**Biochemist:** The target is the bacterial ATP-dependent Clp protease adapter protein ClpS.

Target sequence: MSEDDKSPRRIKPDRDGQTAVLDRPKLKRPPLYKVILLNDDYTTQEFVVLILRKFFQKNMEQSIELMRAVHNTGRGVAGVYPYDIAVTKVKQVENLAQQFEMPLRLTIEAE

Starting nanobody, numbered sequentially along its chain: QVQLVESGGGLVQAGGSLRLSCAASGFTLIKYTVWWYRQAPGKEREWVAAIDLILGEIWYADSVKGRFTISRDNAKNTVYLQMNSLKPEDTAVYYCNVENTTLSGKYYSYWGQGTQVTVSA

The two are predicted to dock like this:
């Protein structure tokens, strides 16, 4: 019975022309974070649709569906990103929300 | 307190123009859809034009398309209805209305007291 090693093989020449197979170190994925929208009594449905289209790359249908999920369940995941990007998305929304006087709250949670 | 005030109505000859204003105090218009309605004597109130200030979408009734233009000035917290090529059939009291629906499903709606537009032949 043979066990095949499915690890990717790396080939580099050595000094005598022989091929050496080296194990490649396993790269750790960066952790990801959910950006979560929370329901409230004052943010308009149109504002939620706007920010989903503008900052989270949702089309109109996706934005309405997610807005309704936030309405129906109290929360919705707007997207999943590395931490620095998640923070940037939250800041972008907070800046626009201030302009439109919307109290929309967002949280960031590890995935 | 919340208040909407329409202005700019008056008497004008057919073919003339008027600009109506809908000014808000006690709240900001930018988060609302602003509607213009009109009501002629003995008739039901009918919508004329609307603007969604968040999404920037504009709608007109077929009877006024090409003649009426809705616009806004956010600094003055005001929405305008420019009425050109006026006809006697445009004679009515013109009302503005603001509305929105919140994420939690709450609905808000406010009306002004109206401004009279009279178009003479």
């Amino acid at each position: 019975m043979s066990e095949d090693d499915k690890s990717p093989r790396r080939i580099k020449p050595d000094r005598d022309g022989q091929t050496a197979v080296l194990d490649r170190p396993k790269l750790k994925r960066p952790p990801l974070y959910k950006v979560i929208l929370l329901n409230d009594d004052y943010t308009t449905q149109e504002f939620v649709v706007l920010i989903l289209r503008k900052f989270f790359q949702k089309n109109m249908e996706q934005s309405i569906e997610l807005m309704r999920a936030v309405h129906n369940t109290g929360r919705g995941v707007a997207g999943v990103y590395p931490y620095d990007i998640a923070v940037t998305k939250v800041k972008q929304v907070e800046n626009l929300a201030q302009q439109f006087e919307m109290p929309l709250r967002l949280t960031i949670e590890a995935e | 307190q919340v208040q909407l005030v329409e202005s700019g109505g008056g008497l004008v000859q057919a073919g003339g123009s008027l600009r109506l204003s809908c000014a808000a105090s006690g709240f900001t218009l930018i988060k609302y859809t602003v509607w213009w309605y009109r009501q002629a004597p003995g008739k039901e109130r009918e919508w004329v034009a609307a603007i969604d200030l968040i999404l920037g979408e504009i709608w007109y009734a077929d009877s006024v398309k090409g003649r009426f233009t809705i616009s806004r000035d956010n600094a003055k917290n005001t929405v305008y209805l420019q009425m050109n090529s006026l006809k006697p059939e445009d004679t009515a009291v013109y009302y503005c209305n603001v509305e929105n629906t919140t994420l939690s499903g709450k609905y808000y709606s406010y009306w002004g007291q109206g401004t009279q537009v009279t178009v003479s032949a």

**Structural biologist:** Every structure and binding outcome we discuss is computed rather than measured.

**Biochemist:** The first step changes binder tyrosine 108 to lysine. Does that variant bind less or more avidly than the starting design?

**Structural biologist:** About equally avidly, by prediction. Tyr108, in CDR3, only grazes target Asp41 and Tyr42, and lysine makes no lasting contact, so there seems little to lose. Tyrosine stays.

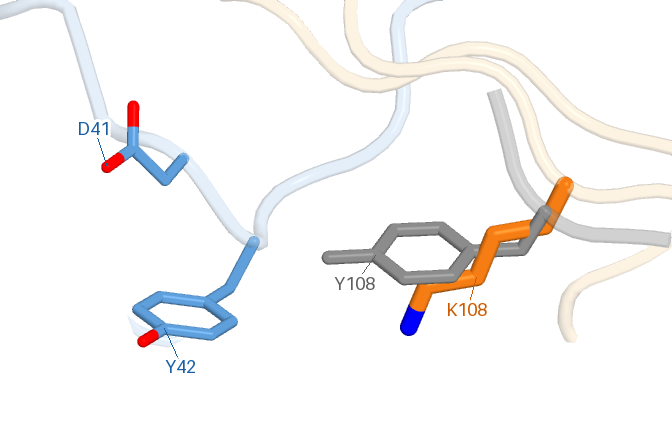
Tyrosine 108 to lysine near target Asp41 and Tyr42, with the old side chain gray, the new one orange and target residues blue. Here and below, any dashes link polar atoms that lie close in one sampled model; the description keeps to bonds found in a majority of the models.

**Biochemist:** Is isoleucine 54 to valine, in CDR2, bad news for binding?

**Structural biologist:** No, the predicted news is neutral. Both side chains rest against target Glu46, Phe47, Leu50 and Phe100. This largely hydrophobic patch apparently tolerates one carbon fewer, but without a gain, isoleucine stays.

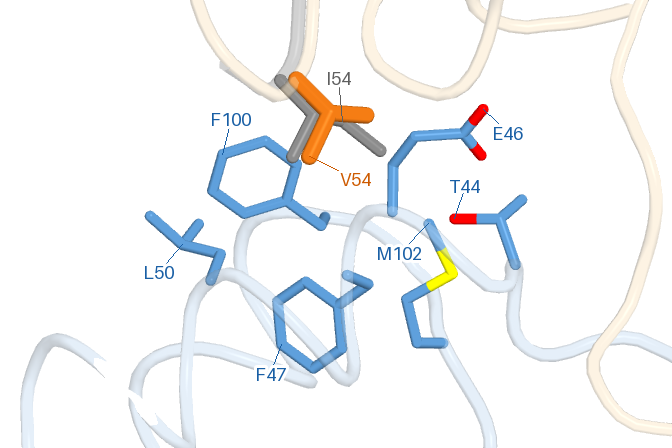
Isoleucine 54 to valine, with target Glu46, Phe47, Leu50 and Phe100.

**Biochemist:** Is leucine 53 to phenylalanine, together with threonine 101 to glycine, a neutral change?

**Structural biologist:** No, it's predicted to be highly detrimental. Neither residue at CDR2 position 53 holds a target contact. In CDR3, glycine keeps the backbone hydrogen bond with target Gln45 but loses threonine's packing against it. Glycine may also loosen the loop, though this pair doesn't separate the two effects. Both are dropped.

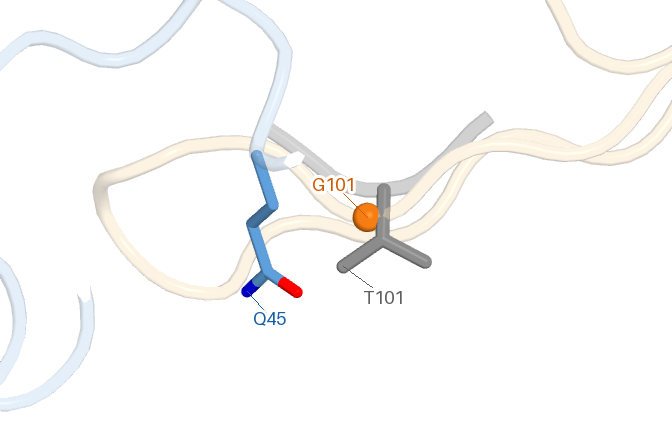
Threonine 101 to glycine, with target Gln45.

**Biochemist:** With threonine 102 to phenylalanine, does the nanobody bind less or more avidly?

**Structural biologist:** Less avidly, the prediction says. Thr102 in CDR3 lies against target Asp41 and Tyr42 and hydrogen-bonds to the Asp41 backbone. The ring also reaches target Thr44 but cannot make that bond, and binder Ser104 loses one to the target Asp40 backbone. New contacts from binder Ile54 and Asn100 apparently don't compensate, so threonine remains.

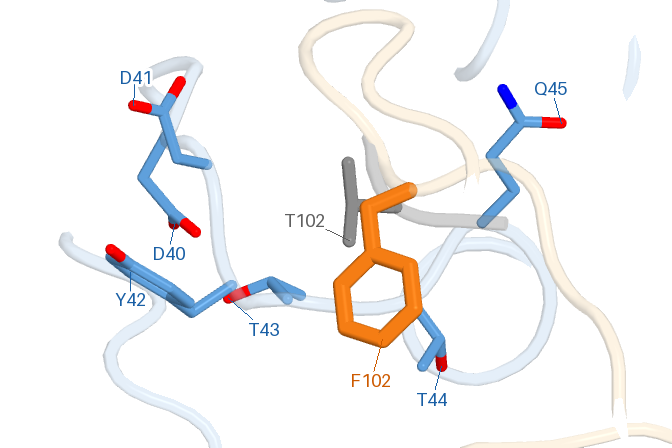
Threonine 102 to phenylalanine, with target Asp41, Tyr42, Thr44 and Gln45.

**Biochemist:** Is binder leucine 53 to aspartate bad news?

**Structural biologist:** No, computed binding hardly moves. Neither side chain engages the target, which probably explains why a charge is tolerated, although binder Leu55 loses its contact with target Leu50. The replacement isn't kept.

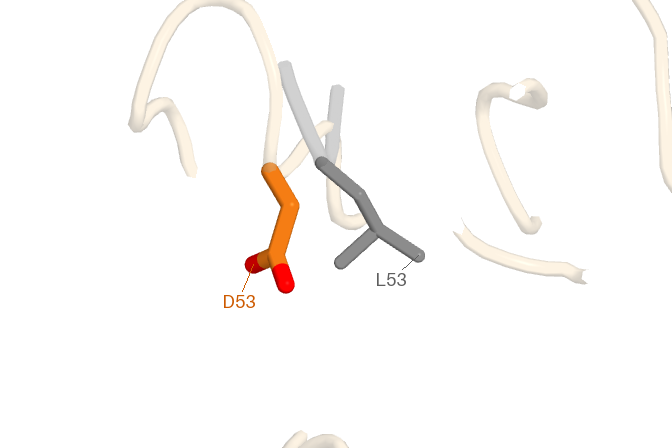
Leucine 53 to aspartate, with no target residue close enough to draw.

**Biochemist:** Is serine 104 to histidine, in CDR3, neutral as far as binding goes?

**Structural biologist:** No, it's detrimental in the model. Serine's hydroxyl hydrogen-bonds to target Asp41 and the backbone of target Asp40. Histidine keeps the main-chain bonds and touches more of the target, from Asn39 to Asp41, but loses both hydroxyl bonds. A small polar group seems to suit this acidic loop, and serine stays.

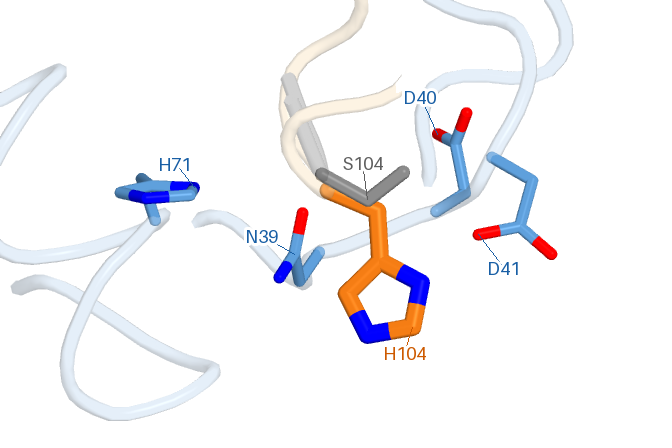
Serine 104 to histidine, with target Asn39, Asp40, Asp41 and His71.

**Biochemist:** Does threonine 101 to proline make the nanobody bind less or more avidly?

**Structural biologist:** Far less avidly, as modelled, so it's discarded. Proline retains both the packing and the backbone bond with target Gln45, so the local contacts don't explain it. Elsewhere, binder Ile54 and Leu55 come off target Glu46, while binder Lys31 and Thr33 gain polar contacts. Since the glycine-containing variant also fares badly, the loop may be sensitive to backbone geometry here.

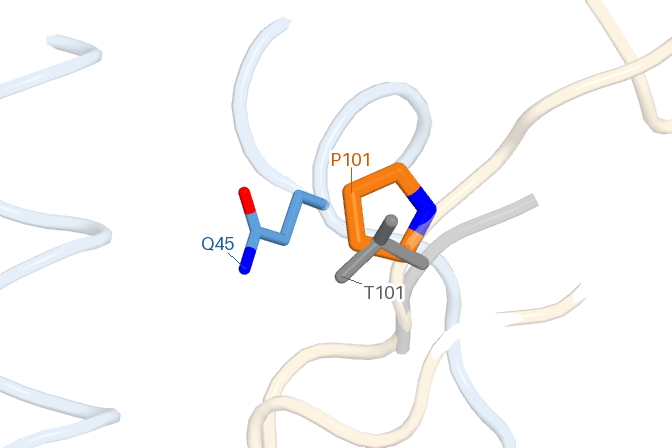
Threonine 101 to proline, with target Gln45.

**Biochemist:** Is isoleucine 30 to aspartate, with leucine 103 to methionine, bad news?

**Structural biologist:** Yes, predicted binding suffers. In CDR1, aspartate gives up isoleucine's contact with target Phe100. In CDR3, Leu103 nestles among target Asn39, Val48, Met67 and Val70. Methionine trades Met67 for target Asp40 and Leu104, and loses a backbone bond to target His71. Either replacement could be responsible, and neither is kept.

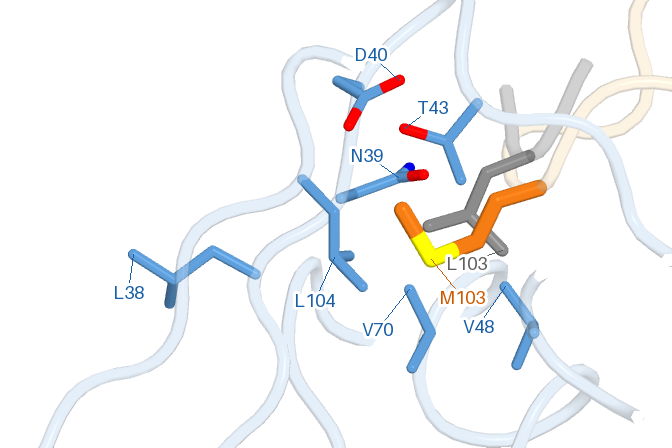
Leucine 103 to methionine, with target Asn39, Asp40, Val48, Val70 and Leu104.

**Biochemist:** Is binder isoleucine 30 to serine, alone, a neutral change?

**Structural biologist:** No, it's expected to weaken binding. Serine only brushes target Phe100, and binder Ser104 loses its side-chain bond to the target Asp40 backbone. The aromatic ring probably favors a hydrophobic partner, which would also fit the aspartate result. Isoleucine stays.

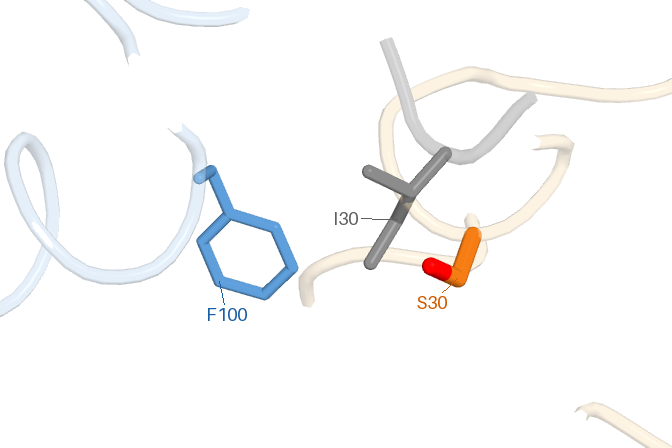
Isoleucine 30 to serine, with target Phe100.

**Biochemist:** Does the aspartate 52 to arginine variant bind less or more avidly?

**Structural biologist:** More avidly, by prediction. Asp52 in CDR2 puts a negative charge beside target Glu46, whereas arginine lies against that glutamate and forms a salt bridge, plausibly turning repulsion into attraction. Binder Thr33 also gains a hydrogen bond to it, and binder Leu55 reaches target Val49. This becomes the best design so far.

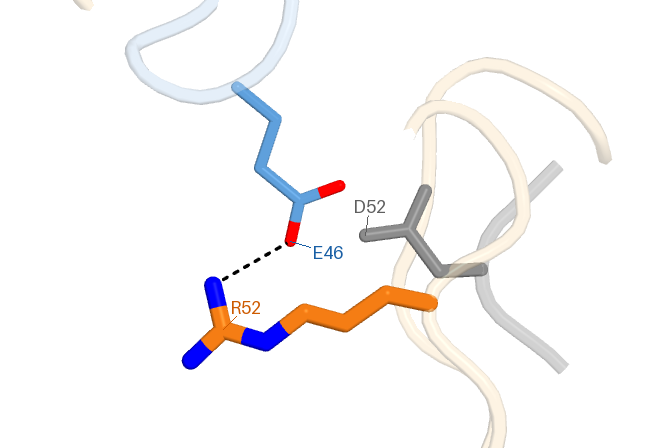
Aspartate 52 to arginine, with target Glu46.

**Biochemist:** On that design, is isoleucine 54 to methionine bad news?

**Structural biologist:** No, it's neutral in the model. Methionine loses contact with target Glu46 but still covers target Phe47, Leu50 and Phe100, perhaps the part that matters. It isn't adopted at this step.

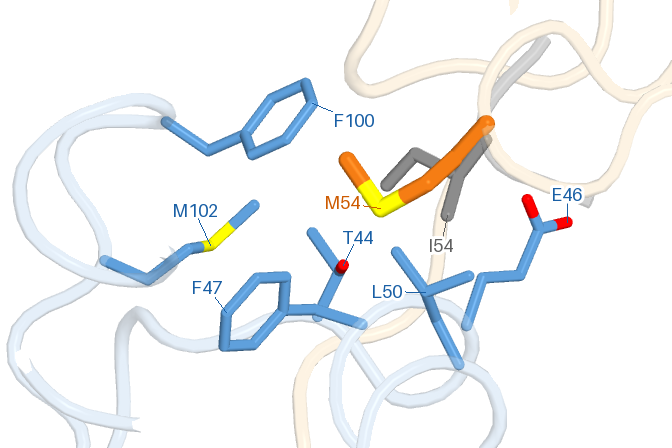
Isoleucine 54 to methionine, with target Glu46, Phe47, Leu50 and Phe100.

**Biochemist:** Is asparagine 100 to histidine, in CDR3, a neutral change?

**Structural biologist:** No, computed binding falls, and it's set aside. Both residues touch target Thr44, but binder Thr102 loses its hydrogen bond to the target Asp41 backbone. The ring may fit awkwardly, though the contacts offer little explanation.

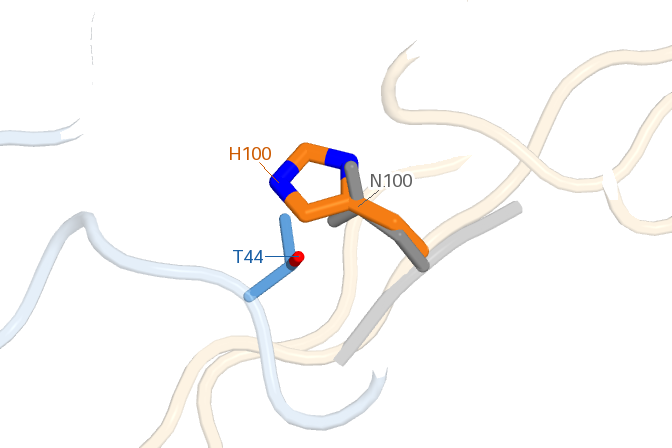
Asparagine 100 to histidine, with target Thr44.

**Biochemist:** And with asparagine 100 to leucine, is binding less or more avid?

**Structural biologist:** More avid, as predicted. Leucine also sits against target Thr44. Binder Glu57 gains a salt bridge with target Arg53, and binder Ile54 a backbone bond to target Glu46. Meanwhile, binder Arg52 loses its salt bridge, and binder Thr102 and Leu103 lose hydrogen bonds to target Asp41 and His71, respectively.

Histidine costs that same Thr102 bond, so its loss alone can't decide the outcome. An aliphatic side chain may suit the methyl group of target Thr44, or the rearranged interface may help. Leu100 joins Arg52 in the best design so far.

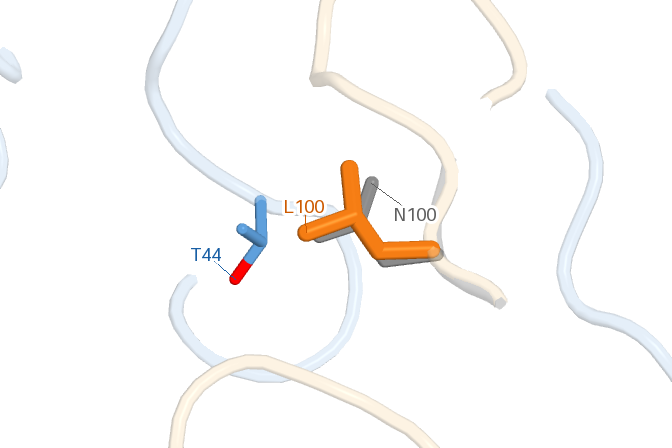
Asparagine 100 to leucine beside target Thr44, with the old binder laid onto the new pose.

**Biochemist:** Is binder leucine 103 to methionine, by itself, bad news?

**Structural biologist:** No, expected binding is about the same. Methionine keeps the backbone bond with target Thr43 and the contacts with target Asn39, Val48 and Val70. It leaves target Met67 and adds packing against target Asp40, Thr43 and Leu104. The pocket seems to accept either hydrophobic chain, and touching more residues brings no clear gain. Leucine stays.

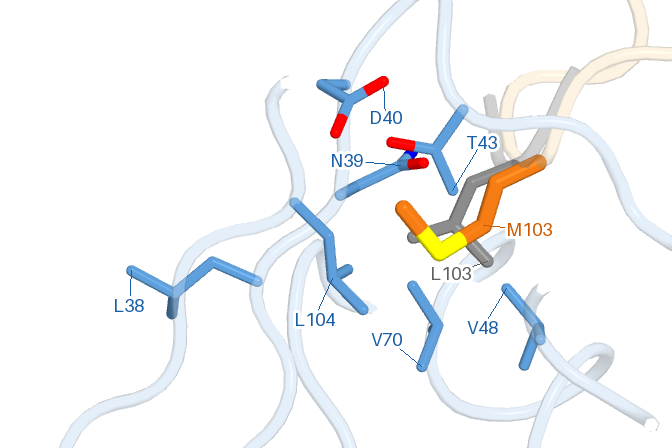
Leucine 103 to methionine, with target Asn39, Thr43, Val48, Val70 and Leu104.

**Biochemist:** Is leucine 103 to methionine plus lysine 106 to arginine, both in CDR3, neutral?

**Structural biologist:** Yes, neutral by prediction. Methionine repeats the same exchange of contacts, while arginine, like lysine, leans on target Asp41 and forms a salt bridge with it. Either positive charge appears to serve, and neither replacement carries forward.

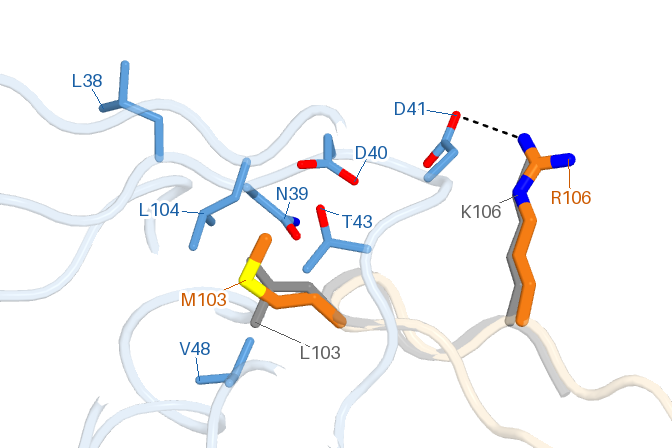
Leucine 103 to methionine and lysine 106 to arginine, with target Asp40, Asp41, Thr43 and Val48.

**Biochemist:** With isoleucine 54 to methionine and leucine 103 to methionine, does the nanobody bind less or more avidly?

**Structural biologist:** About equally avidly, in the model. Binder Met54 keeps isoleucine's packing partners but loses the backbone bond to target Glu46. Binder Met103 gives up target Met67 and Val70 for packing against target Asp40, Thr43 and Leu104. Both sites remain hydrophobic, which may be enough. The best design so far is unchanged.

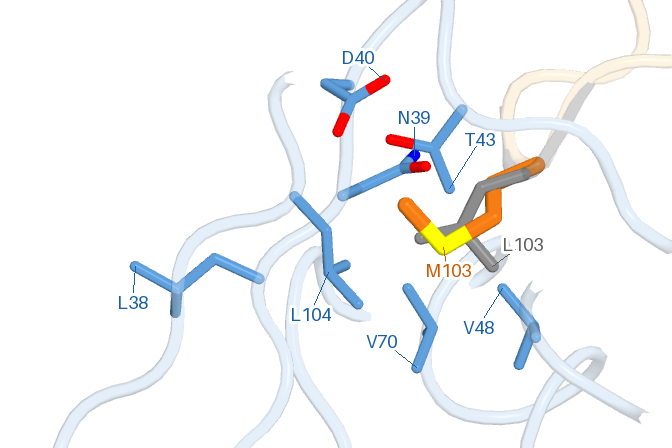
Leucine 103 to methionine, with target Asp40, Thr43, Val48, Val70 and Leu104.

**Biochemist:** Is threonine 33 to valine, with isoleucine 54 to methionine, bad news?

**Structural biologist:** No, good news: predicted binding rises. In CDR1, valine has a methyl in place of threonine's hydroxyl and rests against target Glu46 instead of hydrogen-bonding to it. Binder Met54 keeps the hydrophobic patch covered but loses the backbone bond to that glutamate, while binder Arg52 regains its salt bridge there.

Removing the hydroxyl may free the glutamate for arginine. Methionine's neutral results in earlier steps hint at valine or the combination, but valine is never tried alone. Both carry forward.

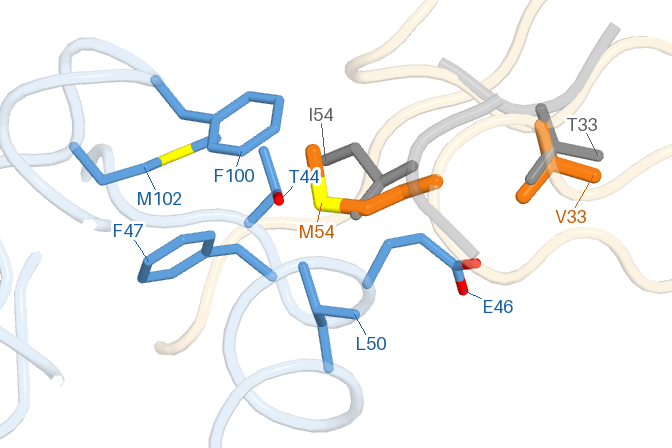
Threonine 33 to valine and isoleucine 54 to methionine, with target Glu46, Phe47, Leu50 and Phe100.

**Biochemist:** Is binder threonine 102 to lysine neutral for binding?

**Structural biologist:** No, it's computed to be detrimental. Lysine hydrogen-bonds to the target Tyr42 backbone but no longer touches target Asp41. Binder Leu103 regains its bond to target His71, yet binder Ser104 loses hydrogen bonds to target Asn39, Asp40 and Asp41. As with phenylalanine, a larger residue here seems to disturb the nearby serine. Threonine stays.

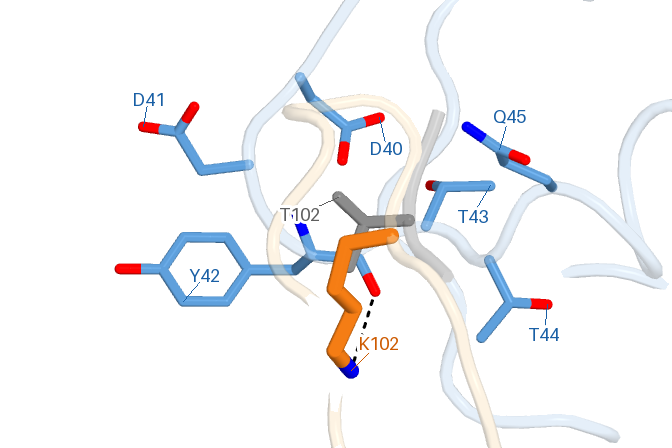
Threonine 102 to lysine, with target Asp40, Asp41, Tyr42 and Gln45.

**Biochemist:** Does leucine 55 to arginine, in CDR2, give less or more avid binding?

**Structural biologist:** Much less avid, according to the prediction. Arginine keeps leucine's contacts with target Val49 and Leu50 and adds a salt bridge with target Glu46, but it sits near the positive charge of target Arg53. That repulsion, and the cost of placing a charge on a hydrophobic surface, probably outweigh the bridge. Leucine is retained.

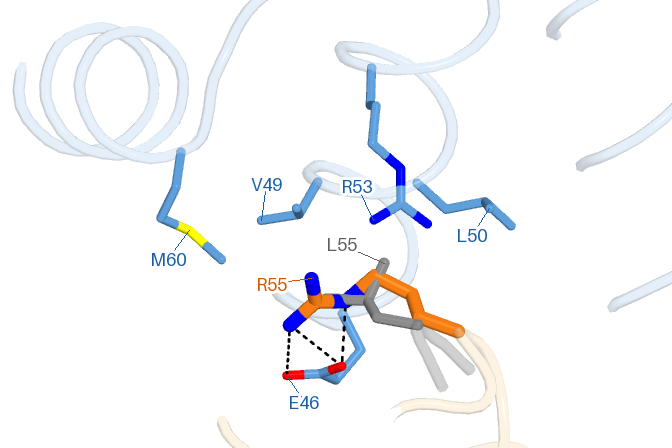
Leucine 55 to arginine, with target Glu46, Val49, Leu50 and Arg53.

**Biochemist:** Which design comes out best overall?

**Structural biologist:** The one combining threonine 33 to valine, aspartate 52 to arginine, isoleucine 54 to methionine and asparagine 100 to leucine. It is predicted to bind far better than the start, with a confidently modelled interface.

Final sequence: QVQLVESGGGLVQAGGSLRLSCAASGFTLIKYVVWWYRQAPGKEREWVAAIRLMLGEIWYADSVKGRFTISRDNAKNTVYLQMNSLKPEDTAVYYCNVELTTLSGKYYSYWGQGTQVTVSA

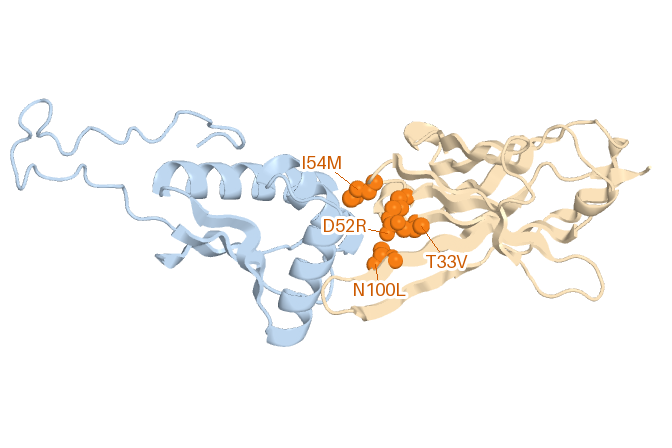
The whole final complex, with the target pale blue, the binder pale orange and the side chains that differ from the start as orange spheres.

**Biochemist:** So what does this target want from a binder?

**Structural biologist:** The predictions favor a CDR3 that makes backbone hydrogen bonds along the target from Asn39 to Gln45. On the binder, that goes with leucine at 100, threonine at 101 and small hydroxyl-bearing residues at 102 and 104. Leucine or methionine at 103 fills the pocket by target Val48, and lysine or arginine at 106 pairs with target Asp41.

They also favor hydrophobic binder residues at 30, 54 and 55, covering target Phe47, Val49, Leu50 and Phe100, with some freedom of size at 54. Around that patch, charges are best matched: binder Arg52 with target Glu46, and binder Glu57 with target Arg53. Binder Val33 is favored together with Met54, while positions 53 and 108 seem to contribute little directly.

In the binder, the predictions argue against small polar residues at 30, a negative charge at 52, arginine at 55, histidine at 100, proline and possibly glycine at 101, and bulky side chains at 102 or 104.